# Tuning an antibody against a DUF7264 protein

The target is a DUF7264 domain-containing protein from *Nocardioides kribbensis*: MTTLKLGVDPGDMELILTDGADFRADIIKEEGGVDTNWPAGTSLTLSITGDAATYAWPAVIAGATASWSVDKADTALIAARSKVRLIYVNGTTDRVLFSGVVSRRG

The starting antibody Fv, numbered sequentially along each chain: VH: QVQLQQPGTELVKPGASVKLSCKASGYTFLNYYMHWVKQRPGQGLEWIGHIFPAIDITNYNEKFKRMATLTVDKSSSTAYMQLSSLTSEDSAVYYCARTLGPQNRALGYWGQGTSVTVSS VL: EIQMTQTTSSLSASLGDRVTISCRASQDIKNYLNWYQQKPDGTVKLLIYYASKLQSGVPSRFSGSGSGTDYSLTISNLEQEDIATYFCQQSLSWLQTFGGGTKLEIK

This is the structural model for those sequences.
Amino acid sequence: MTTLKLGVDPGDMELILTDGADFRADIIKEEGGVDTNWPAGTSLTLSITGDAATYAWPAVIAGATASWSVDKADTALIAARSKVRLIYVNGTTDRVLFSGVVSRRG
Amino acid sequence: QVQLQQPGTELVKPGASVKLSCKASGYTFLNYYMHWVKQRPGQGLEWIGHIFPAIDITNYNEKFKRMATLTVDKSSSTAYMQLSSLTSEDSAVYYCARTLGPQNRALGYWGQGTSVTVSS
Amino acid sequence: EIQMTQTTSSLSASLGDRVTISCRASQDIKNYLNWYQQKPDGTVKLLIYYASKLQSGVPSRFSGSGSGTDYSLTISNLEQEDIATYFCQQSLSWLQTFGGGTKLEIK
Repeated sequence: MTTLKLGVDPGDMELILTDGADFRADIIKEEGGVDTNWPAGTSLTLSITGDAATYAWPAVIAGATASWSVDKADTALIAARSKVRLIYVNGTTDRVLFSGVVSRRG
Repeated sequence: QVQLQQPGTELVKPGASVKLSCKASGYTFLNYYMHWVKQRPGQGLEWIGHIFPAIDITNYNEKFKRMATLTVDKSSSTAYMQLSSLTSEDSAVYYCARTLGPQNRALGYWGQGTSVTVSS
Repeated sequence: EIQMTQTTSSLSASLGDRVTISCRASQDIKNYLNWYQQKPDGTVKLLIYYASKLQSGVPSRFSGSGSGTDYSLTISNLEQEDIATYFCQQSLSWLQTFGGGTKLEIK
């Protein structure tokens, strides 16, 4: 066995978008079962790569909560199986927290 | 206090390029789209494009795609627009504007604008 | 591309008047309609967003209404400081577009 893995894999995710509906979601940051604020200066963004463009859907951050409320006009632009990443940026530090695909319903 | 600082004037020759700056302060620069808007003398407002600074996502009005390039410097919280191959039609005031919220596309905060004059 | 039309390009009114500025979209923009004031010195401010919501610091004599394709900005009790050009703008699409503007003068 000679496989060397360097780095940290992102978690797996699925972004579920329903035809004709807004997308709404919250993420709460916890450490040891306790809500813990996102660091000051945090950008937390859903990056969605489509055929012709990449879209950034930034969260509104309040304390430990990061929230999305994305109108159905924007969700309608996103094709099924589009790549999605949840990207954390603070200062010059970038991390892909989760990576996956878009699934459409309905 | 959200502030967007732009230089007041730029004088350039036809065929040249110019790089316009927009220095942001008073908010988390990375988490808001920055937009750029053109206004020719006596005319209305035209949307040029926007950039999301955290991950450098850009989208452009097709009319400006061949001559405008949007960039940011994250460390100085400064957005830039480079305009290339300028003609007299590009003489205008150029505004930067930040969205009202991360997910609200209304242009809540505006710079004072940079007046670009292209003359021979 | 969603086109925005302000058919009135200029408008004259007296102090204390109530004026209404109209804006029409080429398709349903679902209340993603914003209003901006541009003073003669070039300063631009957001007045109204999401068709009817008043931006912080904007006097309550400004109001927005409408839905679908037809929207209006109303200024009640017109004051000298309201001399400006007013632009509507749709923000439903990432490709944002503005109306041509309505210049308001006090006679």

All structures and effects here come from comparing computed models, not from measurement.

## Step 1: VL Trp94→Arg

VL Trp94, in CDR-L3, only grazed the target's Tyr55 and Leu77. With arginine there, the modelled interaction got stronger, and this became the current lead. Arg94 packed against Tyr55. It formed no salt bridge, but its positive charge may have suited the nearby acidic target surface.

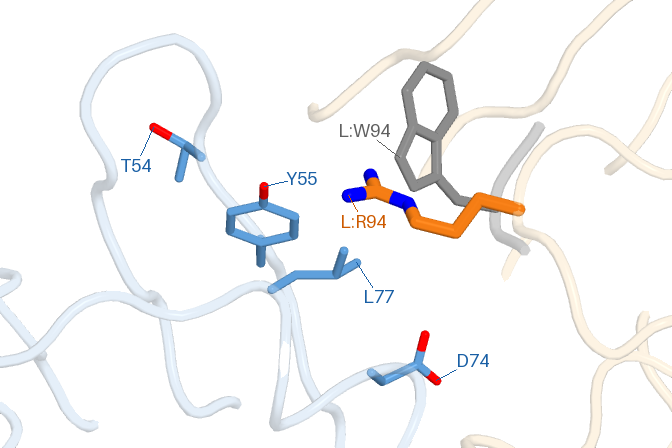
VL Trp94→Arg near target Tyr55, Asp74 and Leu77, with the old side chain gray, the new one orange and target residues blue. The close-ups each come from a single predicted structure, whose polar contacts are dashed; the text follows the consensus of the predictions, so the two can differ.

## Step 2: VH Gln103→Tyr / VL Arg94→Trp

VH Gln103, in CDR-H3, hydrogen-bonded to the target backbone at Pro58, Ser67 and Ser69, while VL Arg94 lay against Tyr55. The pair scored far below the current lead. Tyr103 gained packing but kept only the Pro58 bond, and Trp94 touched target Ala53 instead of Tyr55. Lost hydrogen bonds and the reversal of step 1 probably both contributed.

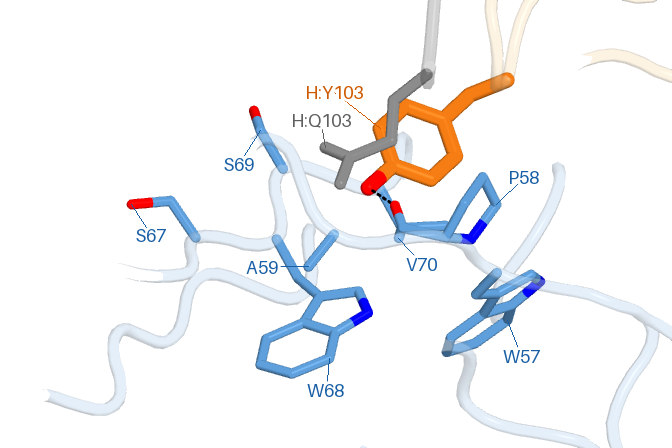
VH Gln103→Tyr with target Trp57, Pro58 and Ser67 to Val70.

## Step 3: VH Pro102→Trp

VH Pro102, also in CDR-H3, rested on the target's Pro58 and Val60. Tryptophan was predicted to be highly deleterious. The variant could not be placed reliably, so any explanation is tentative: the large ring may not have fitted, or the loop may have needed proline's rigidity.

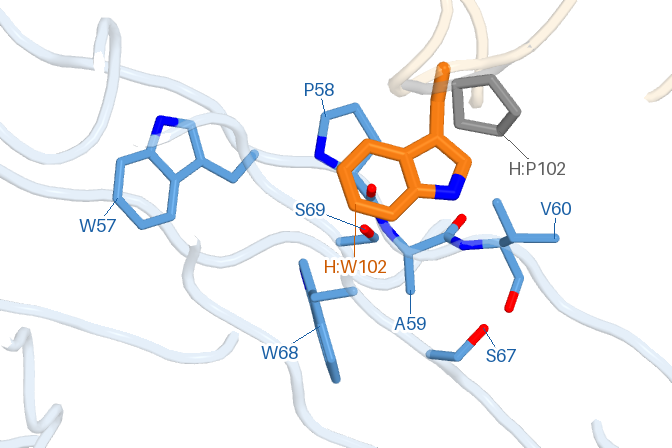
VH Pro102→Trp laid onto the earlier pose, near target Pro58 and Val60.

## Step 4: VH Asn31→Ile

In CDR-H1, VH Asn31 hydrogen-bonded to target Ser43 and the Ala59 backbone. The isoleucine variant underperformed in silico. Ile31 still touched Ser43 but made neither bond, suggesting that a branched hydrophobic group was a poor match for this polar spot.

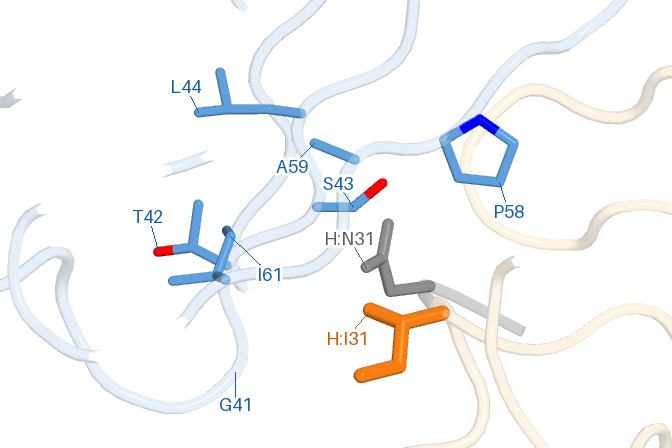
VH Asn31→Ile beside target Ser43 and Ala59.

## Step 5: VL Tyr32→Lys

VL Tyr32, in CDR-L1, packed against and hydrogen-bonded to Asp71 in a target loop. Lysine was expected to enhance affinity and joined Arg94 in the current lead. Lys32 kept the packing and formed a salt bridge with Asp71, so charge pairing was the likely advantage.

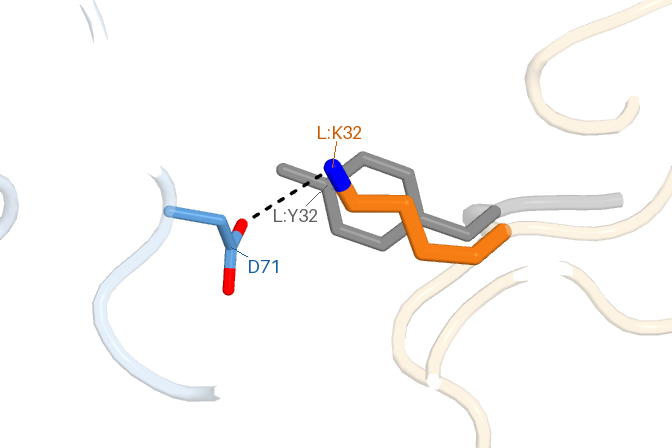
VL Tyr32→Lys facing target Asp71.

## Step 6: VH Ile57→Ala / VH Arg105→Asn

VH Ile57, in CDR-H2, covered the target's Thr54 and Ala56, and VH Arg105, in CDR-H3, formed a salt bridge with Asp74 on a target helix. Together, the changes weakened the modelled interaction. Ala57 hardly reached Ala56, and Asn105 had no lasting partner. Either loss could have been responsible.

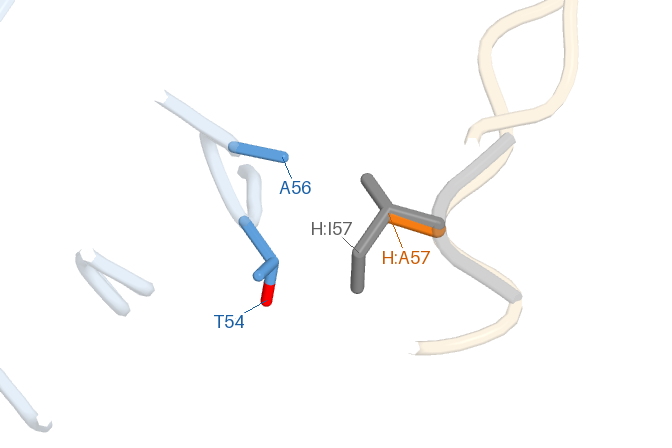
VH Ile57→Ala next to target Thr54 and Ala56.

## Step 7: VH Asp56→Gly / VL Arg94→Trp

VH Asp56, in CDR-H2, had no consistent target contact, whereas VL Arg94 packed on Tyr55. This combination scored below the current lead. Neither new residue engaged the target steadily, although framework VH Lys74 gained a salt bridge to target Asp94. Given step 1, losing arginine was the likelier cause, but glycine was not tested alone.

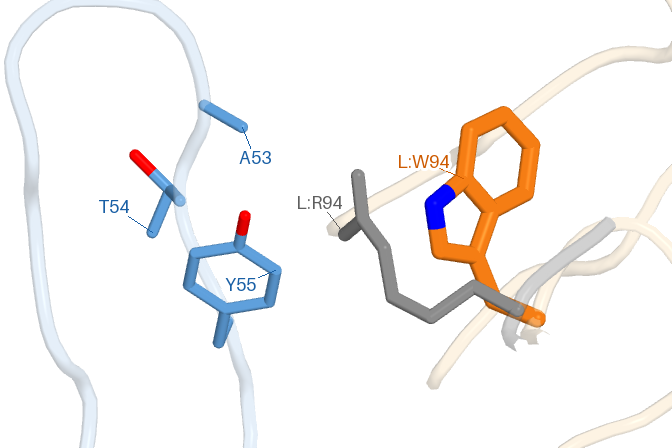
VL Arg94→Trp near target Ala53, Thr54 and Tyr55.

## Step 8: VL Arg94→Tyr

Here VL Arg94, the partner of target Tyr55, was changed on its own. Tyrosine was expected to reduce affinity. It also packed on Tyr55, so the contacts did not explain the difference; arginine's charge or flexibility may have mattered.

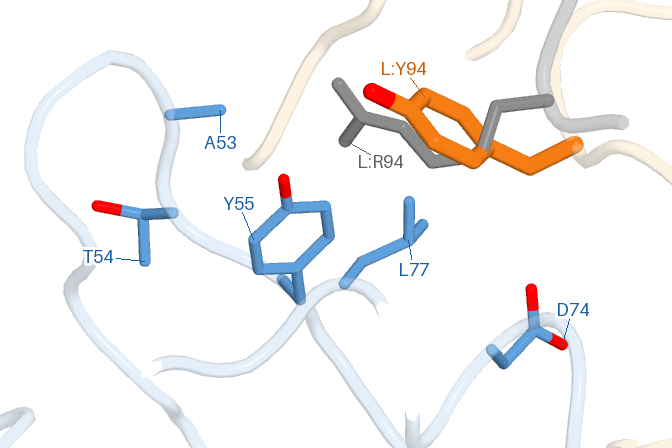
VL Arg94→Tyr with target Tyr55, Asp74 and Leu77.

## Step 9: VH Thr28→Asn / VH Phe52→Trp

VH Thr28, in CDR-H1, touched target Gly41, and VH Phe52, in CDR-H2, lay across Thr45, Ala56 and Pro58. The pair was predicted to be neutral, leaving the current lead in place. Asn28 hydrogen-bonded to the Gly41 backbone, and Trp52 to Thr45 while still covering Ala56 and Pro58. Losses elsewhere, including the bond from VH Asn31 to target Ala59, may have offset these gains.

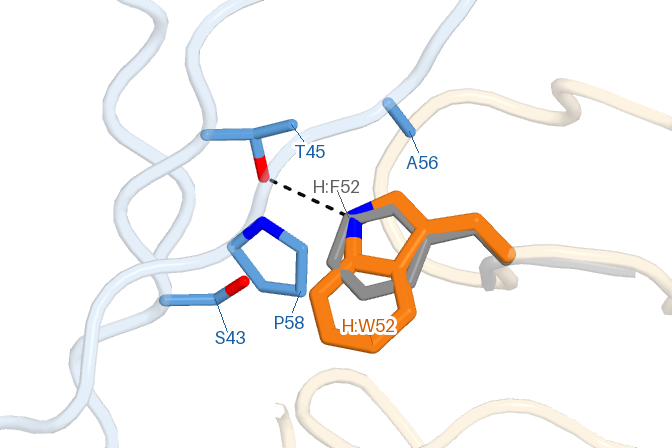
VH Phe52→Trp over target Thr45, Ala56 and Pro58.

## Step 10: VH Leu30→Trp / VH Ile57→Val

VH Leu30, in CDR-H1, touched only target Val89, while VH Ile57 sat on Thr54 and Ala56. This variant outperformed the current lead in silico, and both changes were carried forward. Trp30 spread over Gly41, Val89, Asn90 and Gly91 and hydrogen-bonded to the Gly41 backbone. Val57 added Tyr55, and neighboring VH Ile55 packed more widely. The broader coverage plausibly outweighed losses such as VH Asn31's bond to Ala59, though neither change was isolated.

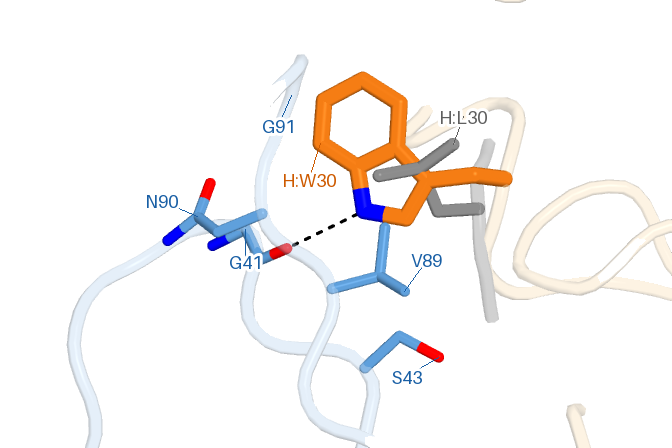
VH Leu30→Trp with target Gly41, Val89, Asn90 and Gly91.

## Step 11: VL Arg94→Pro

VL Arg94 still leaned on target Tyr55. With proline, the modelled interaction became much weaker. Pro94 kept that contact, but across the interface VH Trp30 lost target Val89 and Asn90. Besides removing a charge, proline may have reshaped CDR-L3 and shifted the whole antibody.

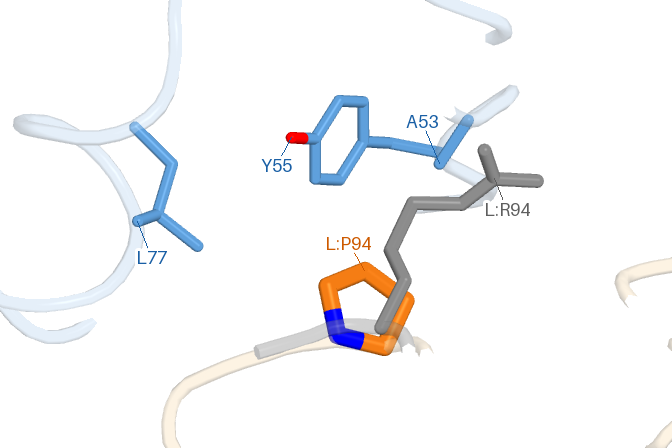
VL Arg94→Pro near target Ala53, Tyr55 and Leu77, with the old binder laid onto the new pose.

## Step 12: VH Asn31→Ser

By now, VH Asn31 packed on and hydrogen-bonded to target Ser43 alone. Serine scored level with the current lead and was not adopted. It merely brushed Gly41, Thr42 and Ser43, so the bond seemed dispensable. Isoleucine's trouble in step 4 may have owed more to its shape and hydrophobicity.

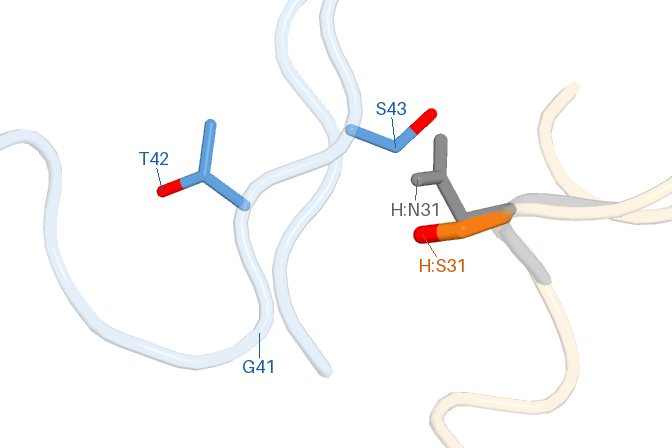
VH Asn31→Ser beside target Gly41, Thr42 and Ser43.

## Step 13: VH Tyr33→Leu / VH Gln103→Met

VH Tyr33, in CDR-H1, hydrogen-bonded to the target's Ala56 backbone and packed on Pro58; VH Gln103 held the backbone at Pro58, Ser67 and Ser69. The double change was expected to reduce affinity sharply. Leu33 fell out of steady contact, and Met103 offered only packing, on Trp57, Pro58 and Val70. Neither side chain could replace the backbone bonds, which was the probable cost.

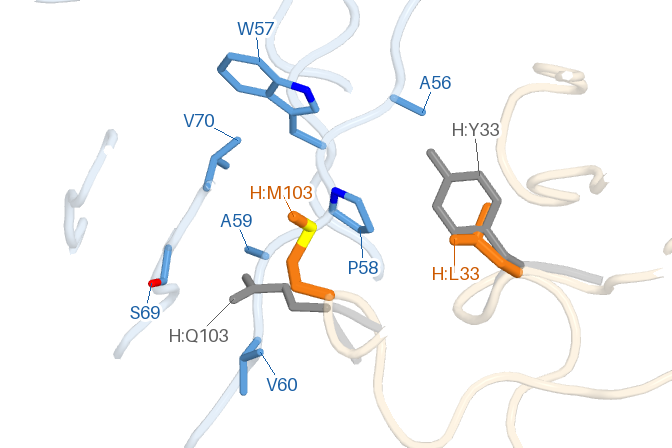
VH Tyr33→Leu / VH Gln103→Met around target Ala56, Pro58 and Ser69.

## Step 14: VH Asn31→Phe / VH Phe52→Leu

VH Asn31 met target Ser43, and VH Phe52 spanned Thr45, Ala56 and Pro58. The variant underperformed badly in silico. No dependable binding arrangement emerged, leaving it unclear whether bulk at 31, the missing ring at 52 or both were responsible.

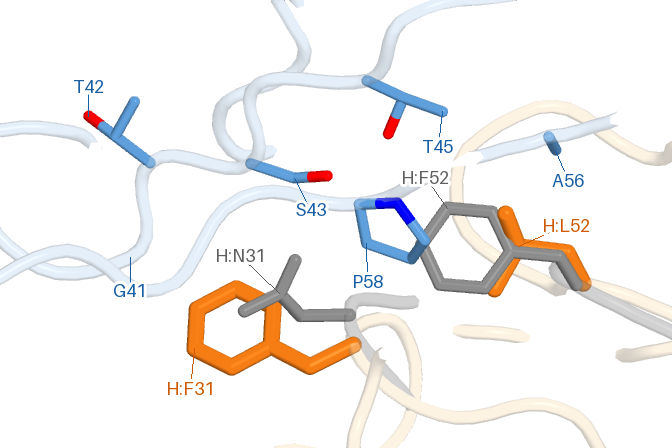
VH Asn31→Phe / VH Phe52→Leu with target Ser43, Thr45, Ala56 and Pro58.

## Step 15: VH Ala54→Met

VH Ala54, in CDR-H2, sat against Val89 on a target strand. Methionine was predicted to be strongly deleterious. It reached Ser43, Thr45 and Ile87 as well, but VH Thr28 and Trp30 both lost hold of target Gly41. The longer side chain probably wedged CDR-H1 away.

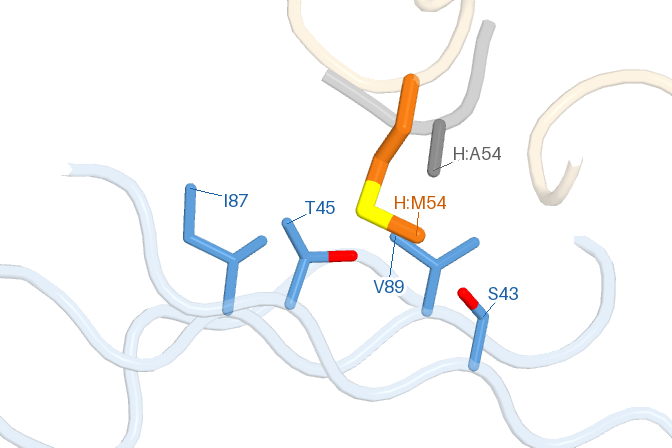
VH Ala54→Met among target Ser43, Thr45, Ile87 and Val89.

## What this target wants

The best design came from step 10 and scored far above the start, with a confidently predicted interface. It carried VH Leu30→Trp / VH Ile57→Val / VL Tyr32→Lys / VL Trp94→Arg.

Its sequence: VH: QVQLQQPGTELVKPGASVKLSCKASGYTFWNYYMHWVKQRPGQGLEWIGHIFPAIDVTNYNEKFKRMATLTVDKSSSTAYMQLSSLTSEDSAVYYCARTLGPQNRALGYWGQGTSVTVSS VL: EIQMTQTTSSLSASLGDRVTISCRASQDIKNKLNWYQQKPDGTVKLLIYYASKLQSGVPSRFSGSGSGTDYSLTISNLEQEDIATYFCQQSLSRLQTFGGGTKLEIK

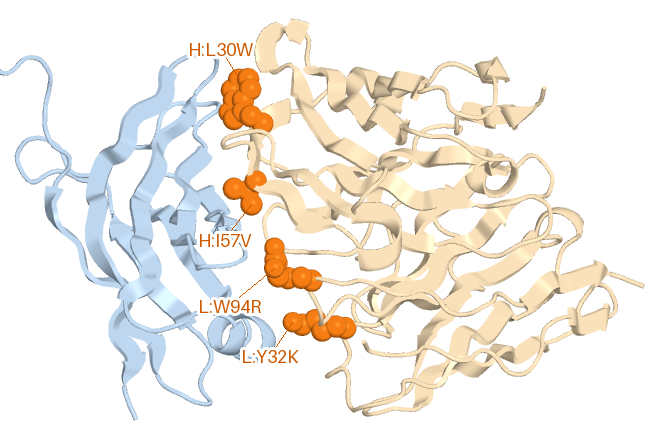
The final complex, with the target pale blue, the binder pale orange and side chains that differ from the start as orange spheres.

At the center, the predictions favor side chains that hydrogen-bond to the target's backbone, VH Tyr33 and Gln103, with compact VH Pro102 and aromatic VH Phe52 against target Pro58. Around them, they favor broad packing: VH Trp30 between target Gly41 and Val89, and aliphatic VH Ile55 and Val57 along the strands. Apart from Pro102, the evidence for these comes from paired changes or contacts alone.

They also favor positive charge near the target's aspartates. VL Lys30 and Lys32 paired with Asp71, VH Arg105 with Asp74, and VH Lys74 with Asp94. Beside target Tyr55, VL Arg94 scored above tryptophan, tyrosine and proline.

The models suggest keeping VH 31 small and polar, and avoiding bulk at VH 54 and 102, proline at VL 94, and any trade of backbone hydrogen bonds for extra packing.